# Antibody variants against a putative Micrococcaceae helicase

The target is a putative helicase from Micrococcaceae, possibly a single domain of it: MMVRNALFRRVELFADERDRILGELDEVSGWDADAWADAMDDYFDAYDDIYTDAEARSPKLVQIDDNVREHPGIWKVQQTFADPEDNFDWGIRAEVDLAASDDAGYPVLKILSVGEF

The starting antibody Fv, numbered sequentially along each chain: VH: DVQLQESGPSLVKPSQTLSLTCSVTGDSISKRRLSWIRKFPGNRLEYMGFVTKVDDTDYNPSLKSRISITRDTSKNQYYLDLNSVTTEDTATYYCANRSYKYWGQGTLVTVSA VL: DIVLTQSPATLSVTPGNSVSLSCRASQSVNNRLHWYQQKSHESPRLLIKYASELLSGIPSRFSGSGSGTDFTLSINSVETEDFGMYFCQQRTGYPRTFGGGTKLEIK

Folding the sequences together gives this model.
């Protein structure tokens, strides 16, 4: 849905090495262009590519922890990267602020990490 | 593994265009961002710029009016063009990957009348 | 541009002794400070990323420390193969910039 689209848009920008655009999206959560570039440096040292096709967009590669009893007002979400070796050991971990997202009308994400699980 | 190799002329006359090629070997590596760096006599290193898989570029402001970095994915090659060179452009030129982990061997270009 | 100042410019050392090389930034670069070694007639070799993370295959006698504006590369018990140039590099902004280098030479 909207959360999946927001996460996958970041995968598409990552694949195109658009660290400056990613920084504009996520700098308020501490993930500025430099943080995204650091993640890209490490990922592309490990893998030659990151896929953005239909298989990379599979719901199997998105995890949503909606247990608001443990984390009130927050979903914990993860987007796994589809790498050329099918290791699936890298991704985006983020939180969705449910109240802010309802007010904004789109997912308000706080990036926690982009890296190896 | 990734291997990079610079090639081009070793001598260029002032006011001419310095043109270099970086040849890259390795699976899918030609889809990655590649940077050019040069080392002057006296051991000063200078970032020159990069080009990405979608032809996005960044250039050092000191070179912006003179530099062009391009690529040809079908040949796994990246190109540096530096216009209107002077003797101050004499340097060893390197290409490197985005994390600066892989560097070419470098090629010395002398600009002399 | 972020200016990186390395000191000393030249450091003479007898093999077996330990040394520390300084890199200071004109503004905070957080931990985005990286160290390279370059021997004569070779390309630069990345030794340490993010101030203190040693790359695979680099001898454990190399270490890095610091954050913000003040960084140190340490070599414990220098070996003859360690002589050459050492550069720091920041990746907090563009253009990426390098320090002027420290030449490590035999005493």
């Amino acid at each position: 849905m909207m959360v999946r689209n927001a996460l996958f848009r970041r995968v598409e920008l990552f694949a195109d090495e658009r660290d400056r655009i990613l920084g504009e999206l996520d700098e308020v959560s501490g993930w500025d262009a430099d943080a995204w570039a650091d993640a890209m440096d490490d990922y592309f040292d490990a893998y030659d590519d990151i896929y953005t096709d239909a298989e990379a967009r599979s719901p199997k590669l998105v995890q949503i922890d909606d247990n608001v009893r443990e984390h009130p007002g927050i979903w914990k979400v993860q987007q796994t990267f589809a790498d050329p070796e099918d290791n699936f050991d890298w991704g985006i971990r983020a939180e969705v602020d449910l109240a802010a997202s309802d007010d904004a009308g789109y997912p308000v994400l706080k990036i926690l990490s982009v890296g190896e699980f | 593994d990734v291997q990079l190799q610079e090639s081009g002329p070793s001598l260029v006359k002032p006011s001419q265009t310095l043109s270099l090629t970086c040849s890259v070997t390795g699976d899918s590596i030609s889809k990655r961002r590649l940077s050019w760096i040069r080392k002057f006599p006296g051991n000063r290193l200078e970032y020159m710029g990069f080009v990405t898989k979608v032809d996005d570029t960044d250039y050092n402001p000191s070179l912006k009016s003179r530099i062009s970095i391009t690529r040809d994915t079908s040949k796994n090659q990246y190109y540096l063009d530096l216009n209107s060179v002077t003797t101050e452009d004499t340097a060893t030129y390197y290409c490197a990957n985005r994390s600066y982990k892989y560097w070419g061997q470098g090629t010395l270009v002398t600009v002399s009348a | 541009d972020i200016v990186l100042t390395q000191s000393p410019a030249t450091l003479s050392v007898t093999p077996g002794n330990s040394v520390s090389l300084s890199c200071r930034a004109s503004q905070s670069v957080n931990n985005r400070l990286h160290w390279y070694q370059q021997k004569s007639h070779e390309s630069p070799r990345l030794l340490i990323k993010y101030a203190s993370e040693l790359l695979s295959g680099i001898p454990s006698r190399f270490s890095g420390s610091g954050s913000g504006t003040d960084f140190t590369l340490s070599i414990n018990s220098v070996e003859t193969e360690d002589f050459g140039m050492y550069f720091c590099q920041q990746r907090t902004g563009y253009p990426r910039t390098f320090g002027g280098g420290t030449k490590l030479e035999i005493k």

All structures and changes in binding described here come from computation, not experiment.

1. What does VH Arg33Phe/VL Pro95Gln do to the starting design? VH Arg33 hydrogen-bonds through its backbone to target Glu17, while VL Pro95 has no lasting contact. The variant scores far above the start and becomes the current lead. VH Phe33 rests against target Glu17, and neighboring VH Arg32 gains salt bridges to target Glu17 and Asp49. VL Gln95 makes no lasting contact either, so the ring is the likelier cause, though neither mutation is tested alone.

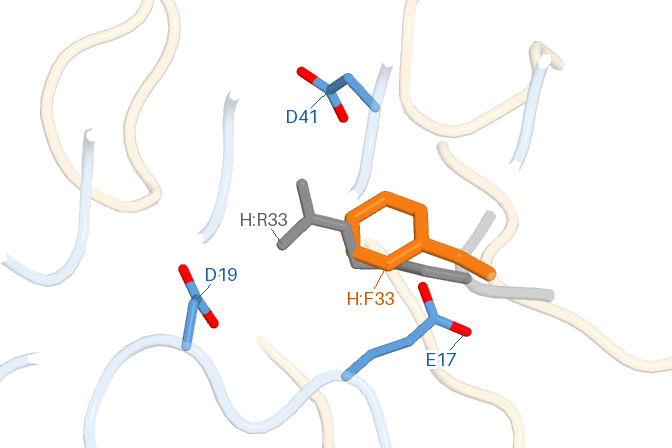
VH Arg33Phe is shown with target Glu17, Asp19 and Asp41, the old side chain in gray, the new in orange and the target in blue. In every panel, a dashed line is a polar contact in that particular model; the discussion ignores those that don't recur across predictions.

2. How does VH Arg32Lys/VL Gly93Leu/VL Tyr94Arg fare? VH Arg32 reaches target Ala15, Glu17, Phe44, Asp48 and Asp49. The VL Gly93 backbone bonds to target Asp34, and VL Tyr94 touches target Asp19 and Arg20. The combination is predicted to be beneficial and takes over as the current lead. VH Lys32 keeps only the bond to target Asp48, VL Leu93 meets target Asp34 and Asp38, and VL Arg94 forms a salt bridge with target Asp19 and packs more widely. That pairing may outweigh repulsion from target Arg20.

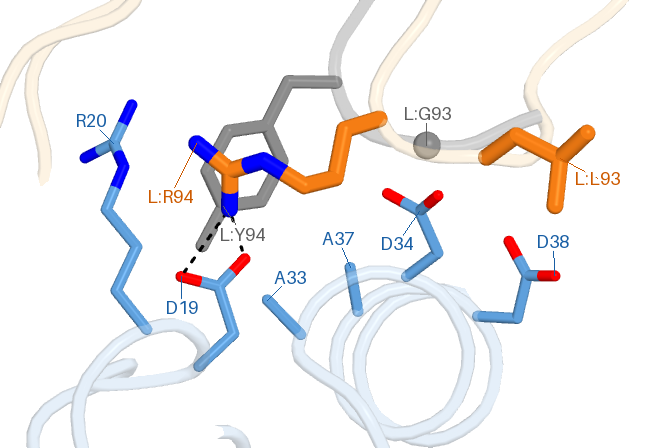
VL Gly93Leu/Tyr94Arg is shown with target Asp19, Arg20, Ala33, Asp34, Ala37 and Asp38, the old binder overlaid on the new pose.

3. What follows from VH Lys32Arg/VL Arg94Tyr? VH Lys32 bonds to the backbone of target Asp48, and VL Arg94 pairs with target Asp19. The result scores far below the current lead. The pose shifts, and VL Tyr94 offers target Asp19 only a hydrogen bond. Since VH Arg32 regains contacts, the missing charge at VL 94 is the likelier cost.

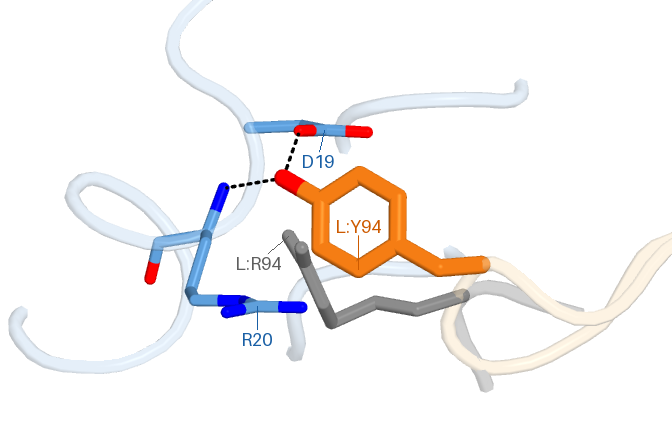
VL Arg94Tyr appears with target Asp19 and Arg20, the old binder overlaid on the new pose.

4. What about VH Phe33Arg/VL Arg94Tyr? VH Phe33 lies against target Glu17, and VL Arg94 bridges to target Asp19. This variant is inferior by the score and is dropped. VL Tyr94 touches only target Arg20, while VH Arg33 takes over the bridge to target Asp19. Supplying the charge from there apparently does not repay the lost packing.

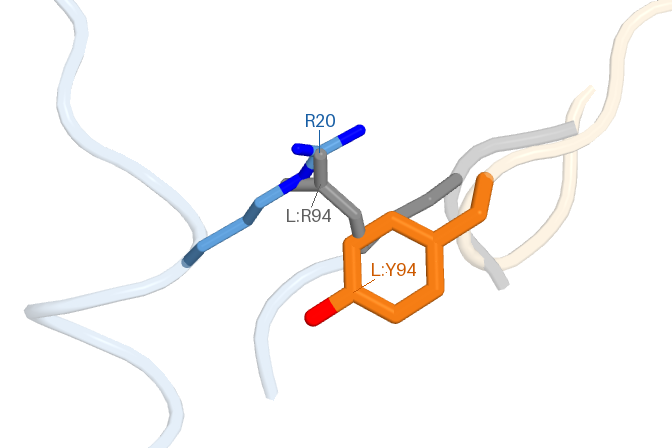
VL Arg94Tyr appears with target Arg20, the old binder overlaid on the new pose.

5. How does VH Lys32Arg/VL Leu93Gly compare? VH Lys32 has its single bond to target Asp48, while VL Leu93 leans on target Asp34 and bonds through its backbone to Asp38. The pair is computed to be favorable and becomes the current lead. VH Arg32 bonds to the target Ala15 backbone, packs against Phe44 and bridges to Asp49, suggesting that its broad guanidinium group suits this site. VL Gly93 keeps the backbone bond without a side chain.

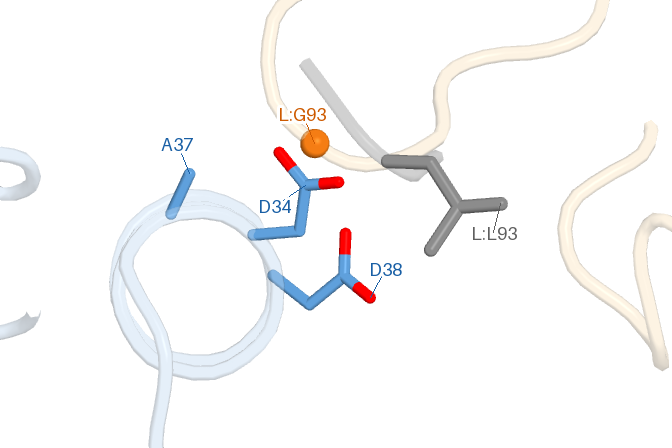
VL Leu93Gly is drawn with target Asp34, Ala37 and Asp38.

6. What is the effect of VH Phe33Tyr/Asp56Asn? VH Phe33 contacts target Glu17, and VH Asp56 pairs with target Arg20 while sitting near the like-charged Asp19. The variant is far less likely to bind, by the model. VH Tyr33 adds a hydrogen bond to target Glu17, but VH Lys53 loses its own, and neutral VH Asn56 gives up the salt bridge. These losses plausibly exceed the gain.

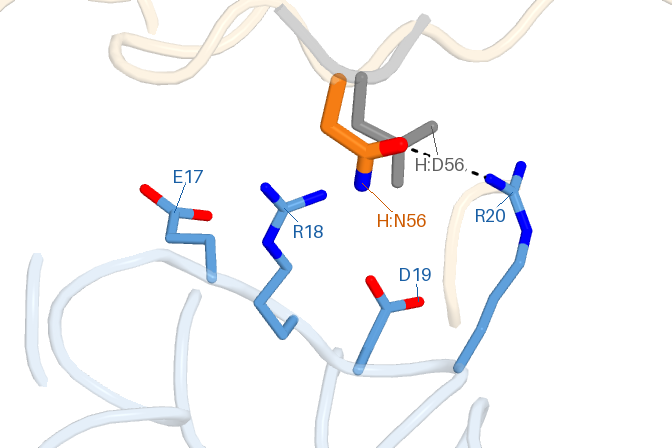
VH Asp56Asn is drawn with target Glu17, Arg18, Asp19 and Arg20.

7. Where does VH Lys53Arg/VL Arg32Tyr/VL Tyr50Phe rank? VH Lys53 bridges to target Asp16, VL Arg32 bridges to target Asp38 and Asp42, and VL Tyr50 hydrogen-bonds to that same Asp42. It scores far below the current lead. No reliable pose emerges, so the new contacts are unknown, though removing a positive charge and a hydroxyl beside these aspartates could be costly.

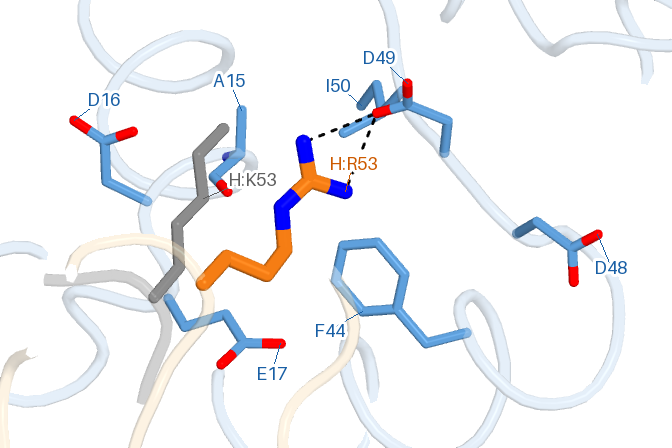
VH Lys53Arg is shown among target residues including Ala15, Asp16, Glu17 and Asp49.

8. What happens with VH Lys53Leu/VL Tyr50Asn? VH Lys53 engages target Asp16 and Glu17, and VL Tyr50 both packs against and bonds to target Asp42. The mutations are predicted to be deleterious together. Both new residues only graze the target, probably because leucine cannot pair with an acid and asparagine lacks tyrosine's reach.

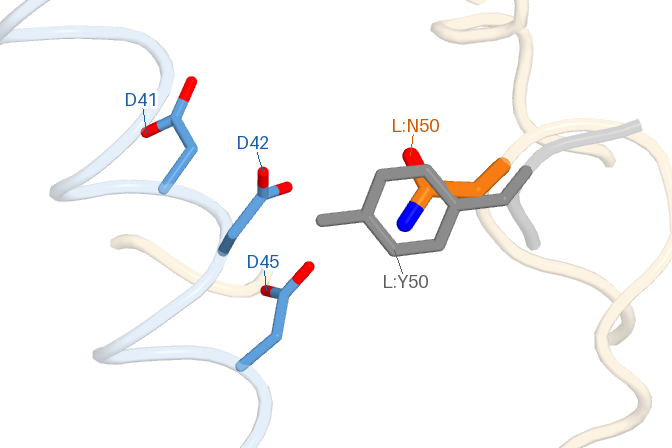
VL Tyr50Asn is shown with target Asp41, Asp42 and Asp45.

9. How does the model judge VH Asp56Ser/VL Gly93Asn? VH Asp56 pairs with target Arg20, and the VL Gly93 backbone bonds to target Asp38. The variant is far inferior by the score. VL Asn93 keeps that bond and adds packing on target Asp34, but VH Ser56 has no stable contact, and VL Arg32 loses its bridge to target Asp38. The lost charge pairs may explain the drop.

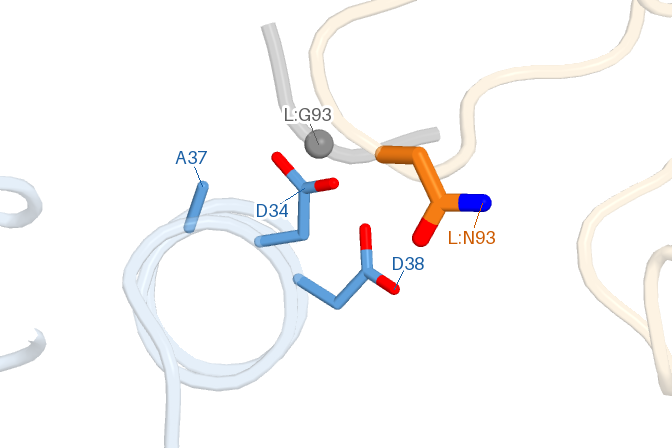
VL Gly93Asn appears with target Asp34, Ala37 and Asp38.

10. What comes of VH Ser28Asn/VH Asp58Pro/VL Arg32Lys? VH Ser28 rests on target Asp48, VH Asp58 brushes target Arg20, and VL Arg32 spans target Asp38 and Asp42. The set is computed to be strongly unfavorable. Neither new VH residue holds a contact, and VL Lys32 bridges only to target Asp42. Proline may also strain the backbone, but these effects cannot be separated.

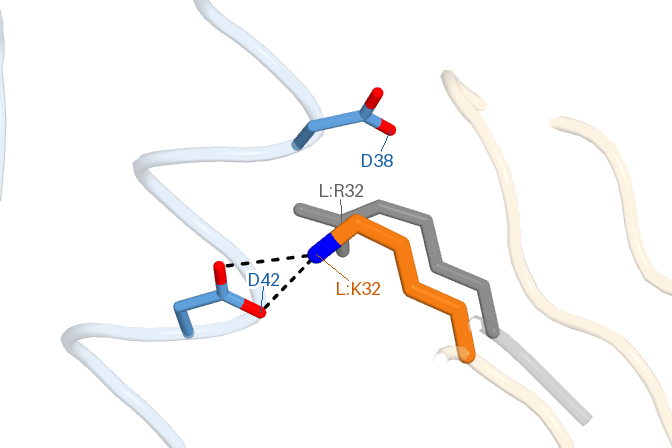
VL Arg32Lys appears with target Asp38 and Asp42.

11. What does VH Arg98Leu/VH Ser99Val/VL Tyr50Asn change? VH Arg98 bridges to target Glu17 and Asp41 and lies against Met40 and Phe44. VH Ser99 skims target Phe44 and Asp45, and VL Tyr50 bonds to target Asp42. By the model, binding becomes far less likely, and the antibody cannot be placed with confidence. Losing the arginine's two salt bridges is a plausible, unproven cause.

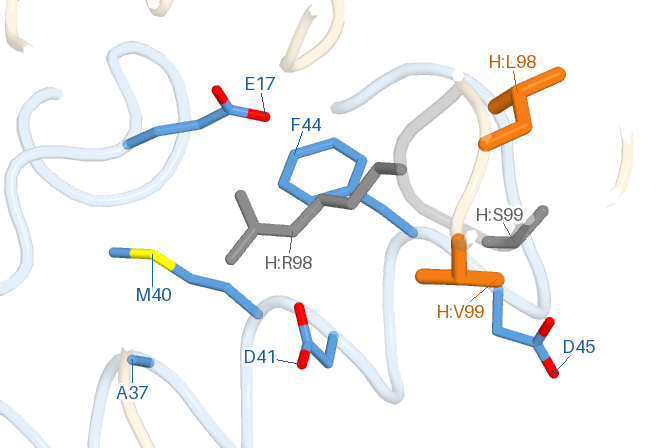
VH Arg98Leu/Ser99Val is drawn with target Glu17, Ala37, Met40, Asp41, Phe44 and Asp45.

12. How does VH Ser28Tyr/VH Arg98Val/VL Arg96His perform? VH Ser28 touches target Asp48, and both arginines pair with target Asp41, VH Arg98 also with Glu17. The variant scores far below the current lead. VH Val98 scarcely reaches target Asp41, and the other two new residues make no lasting contact. VL Arg91 picks up a bridge to that aspartate, apparently too little to compensate.

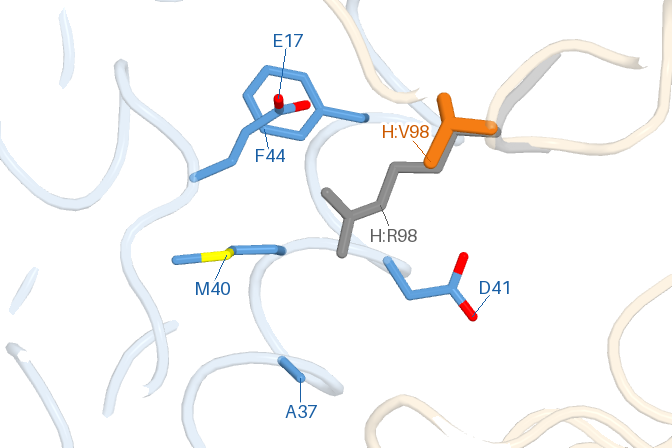
VH Arg98Val is drawn with target Glu17, Ala37, Met40, Asp41 and Phe44.

13. What results from VH Lys53Tyr/VL Gly93Tyr? VH Lys53 pairs with target Asp16, and VL Gly93 bonds to target Asp38. The change is predicted to be strongly deleterious. Lost charge or crowding by the rings could be responsible, but there is no dependable pose to tell.

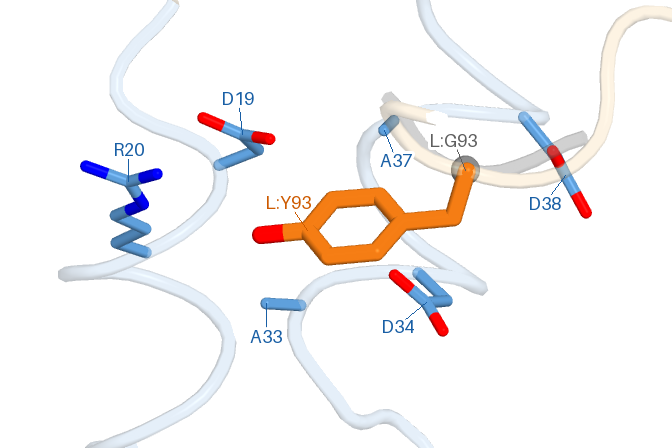
VL Gly93Tyr is overlaid on the earlier design's pose, with target Asp19, Arg20, Ala33, Asp34, Ala37 and Asp38.

14. How does VH Arg98Lys/VL Arg94Lys score? VH Arg98 bridges to target Glu17 and Asp41, and VL Arg94 to target Asp19. The variant falls far below the current lead and yields no trustworthy pose. Because charge is preserved, arginine's reach or hydrogen-bonding geometry probably matters at one or both positions.

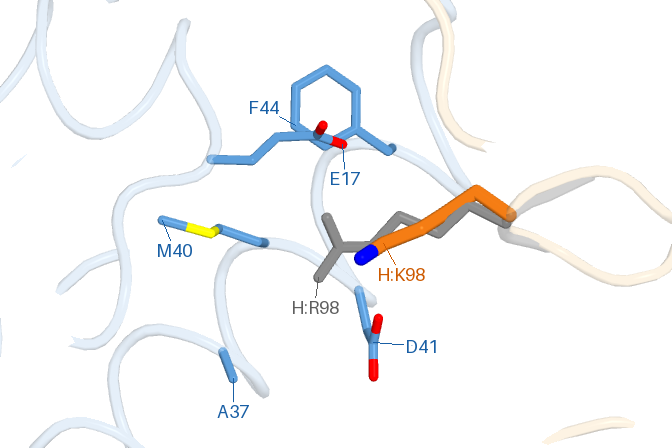
VH Arg98Lys is overlaid on the earlier design's pose, with target Glu17, Ala37, Met40, Asp41 and Phe44.

15. What does VH Arg32His/VL Arg96Tyr bring? VH Arg32 contacts target Ala15, Phe44 and Asp49, and VL Arg96 bridges to target Asp41. The pair is computed to be unfavorable. VH His32 keeps none of those contacts, and VL Tyr96 trades the salt bridge for a hydrogen bond. Weaker attraction to the acidic surface is the likely reason.

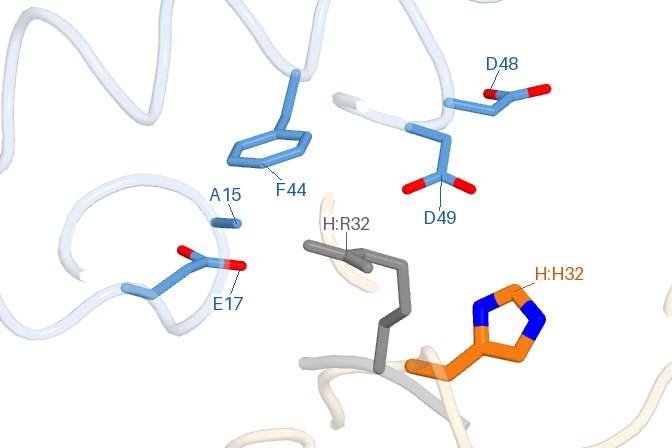
VH Arg32His is shown with target Ala15, Glu17, Phe44, Asp48 and Asp49.

The best design is variant 5, which carries VH Arg33Phe/VL Tyr94Arg/VL Pro95Gln and scores far above the start: VH: DVQLQESGPSLVKPSQTLSLTCSVTGDSISKRFLSWIRKFPGNRLEYMGFVTKVDDTDYNPSLKSRISITRDTSKNQYYLDLNSVTTEDTATYYCANRSYKYWGQGTLVTVSA VL: DIVLTQSPATLSVTPGNSVSLSCRASQSVNNRLHWYQQKSHESPRLLIKYASELLSGIPSRFSGSGSGTDFTLSINSVETEDFGMYFCQQRTGRQRTFGGGTKLEIK

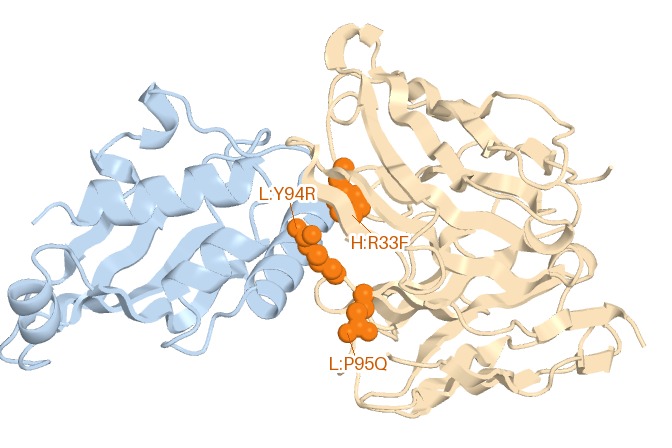
The final complex shows the target in pale blue and the binder in pale orange, with side chains that differ from the start as orange spheres.

The predictions favor long, positive side chains across this acidic surface. VH Arg98 spans target Glu17 and Asp41, VH Arg32 meets target Asp49, and VH Lys53 meets target Asp16. VL Arg32 spans target Asp38 and Asp42, VL Arg96 meets target Asp41, and VL Arg94 meets target Asp19. VL Arg94 has the clearest support, as it alone separates variant 5 from variant 1; the other preferences rest on combined mutations.

Around these charges, the predictions favor phenylalanine at VH 33 against target Glu17, tyrosine at VL 50 on target Asp42, an acid at VH 56 facing target Arg20, and glycine at VL 93, where the backbone makes the contact. They argue against replacing salt-bridging residues with neutral ones, and against assuming that lysine can stand in for arginine.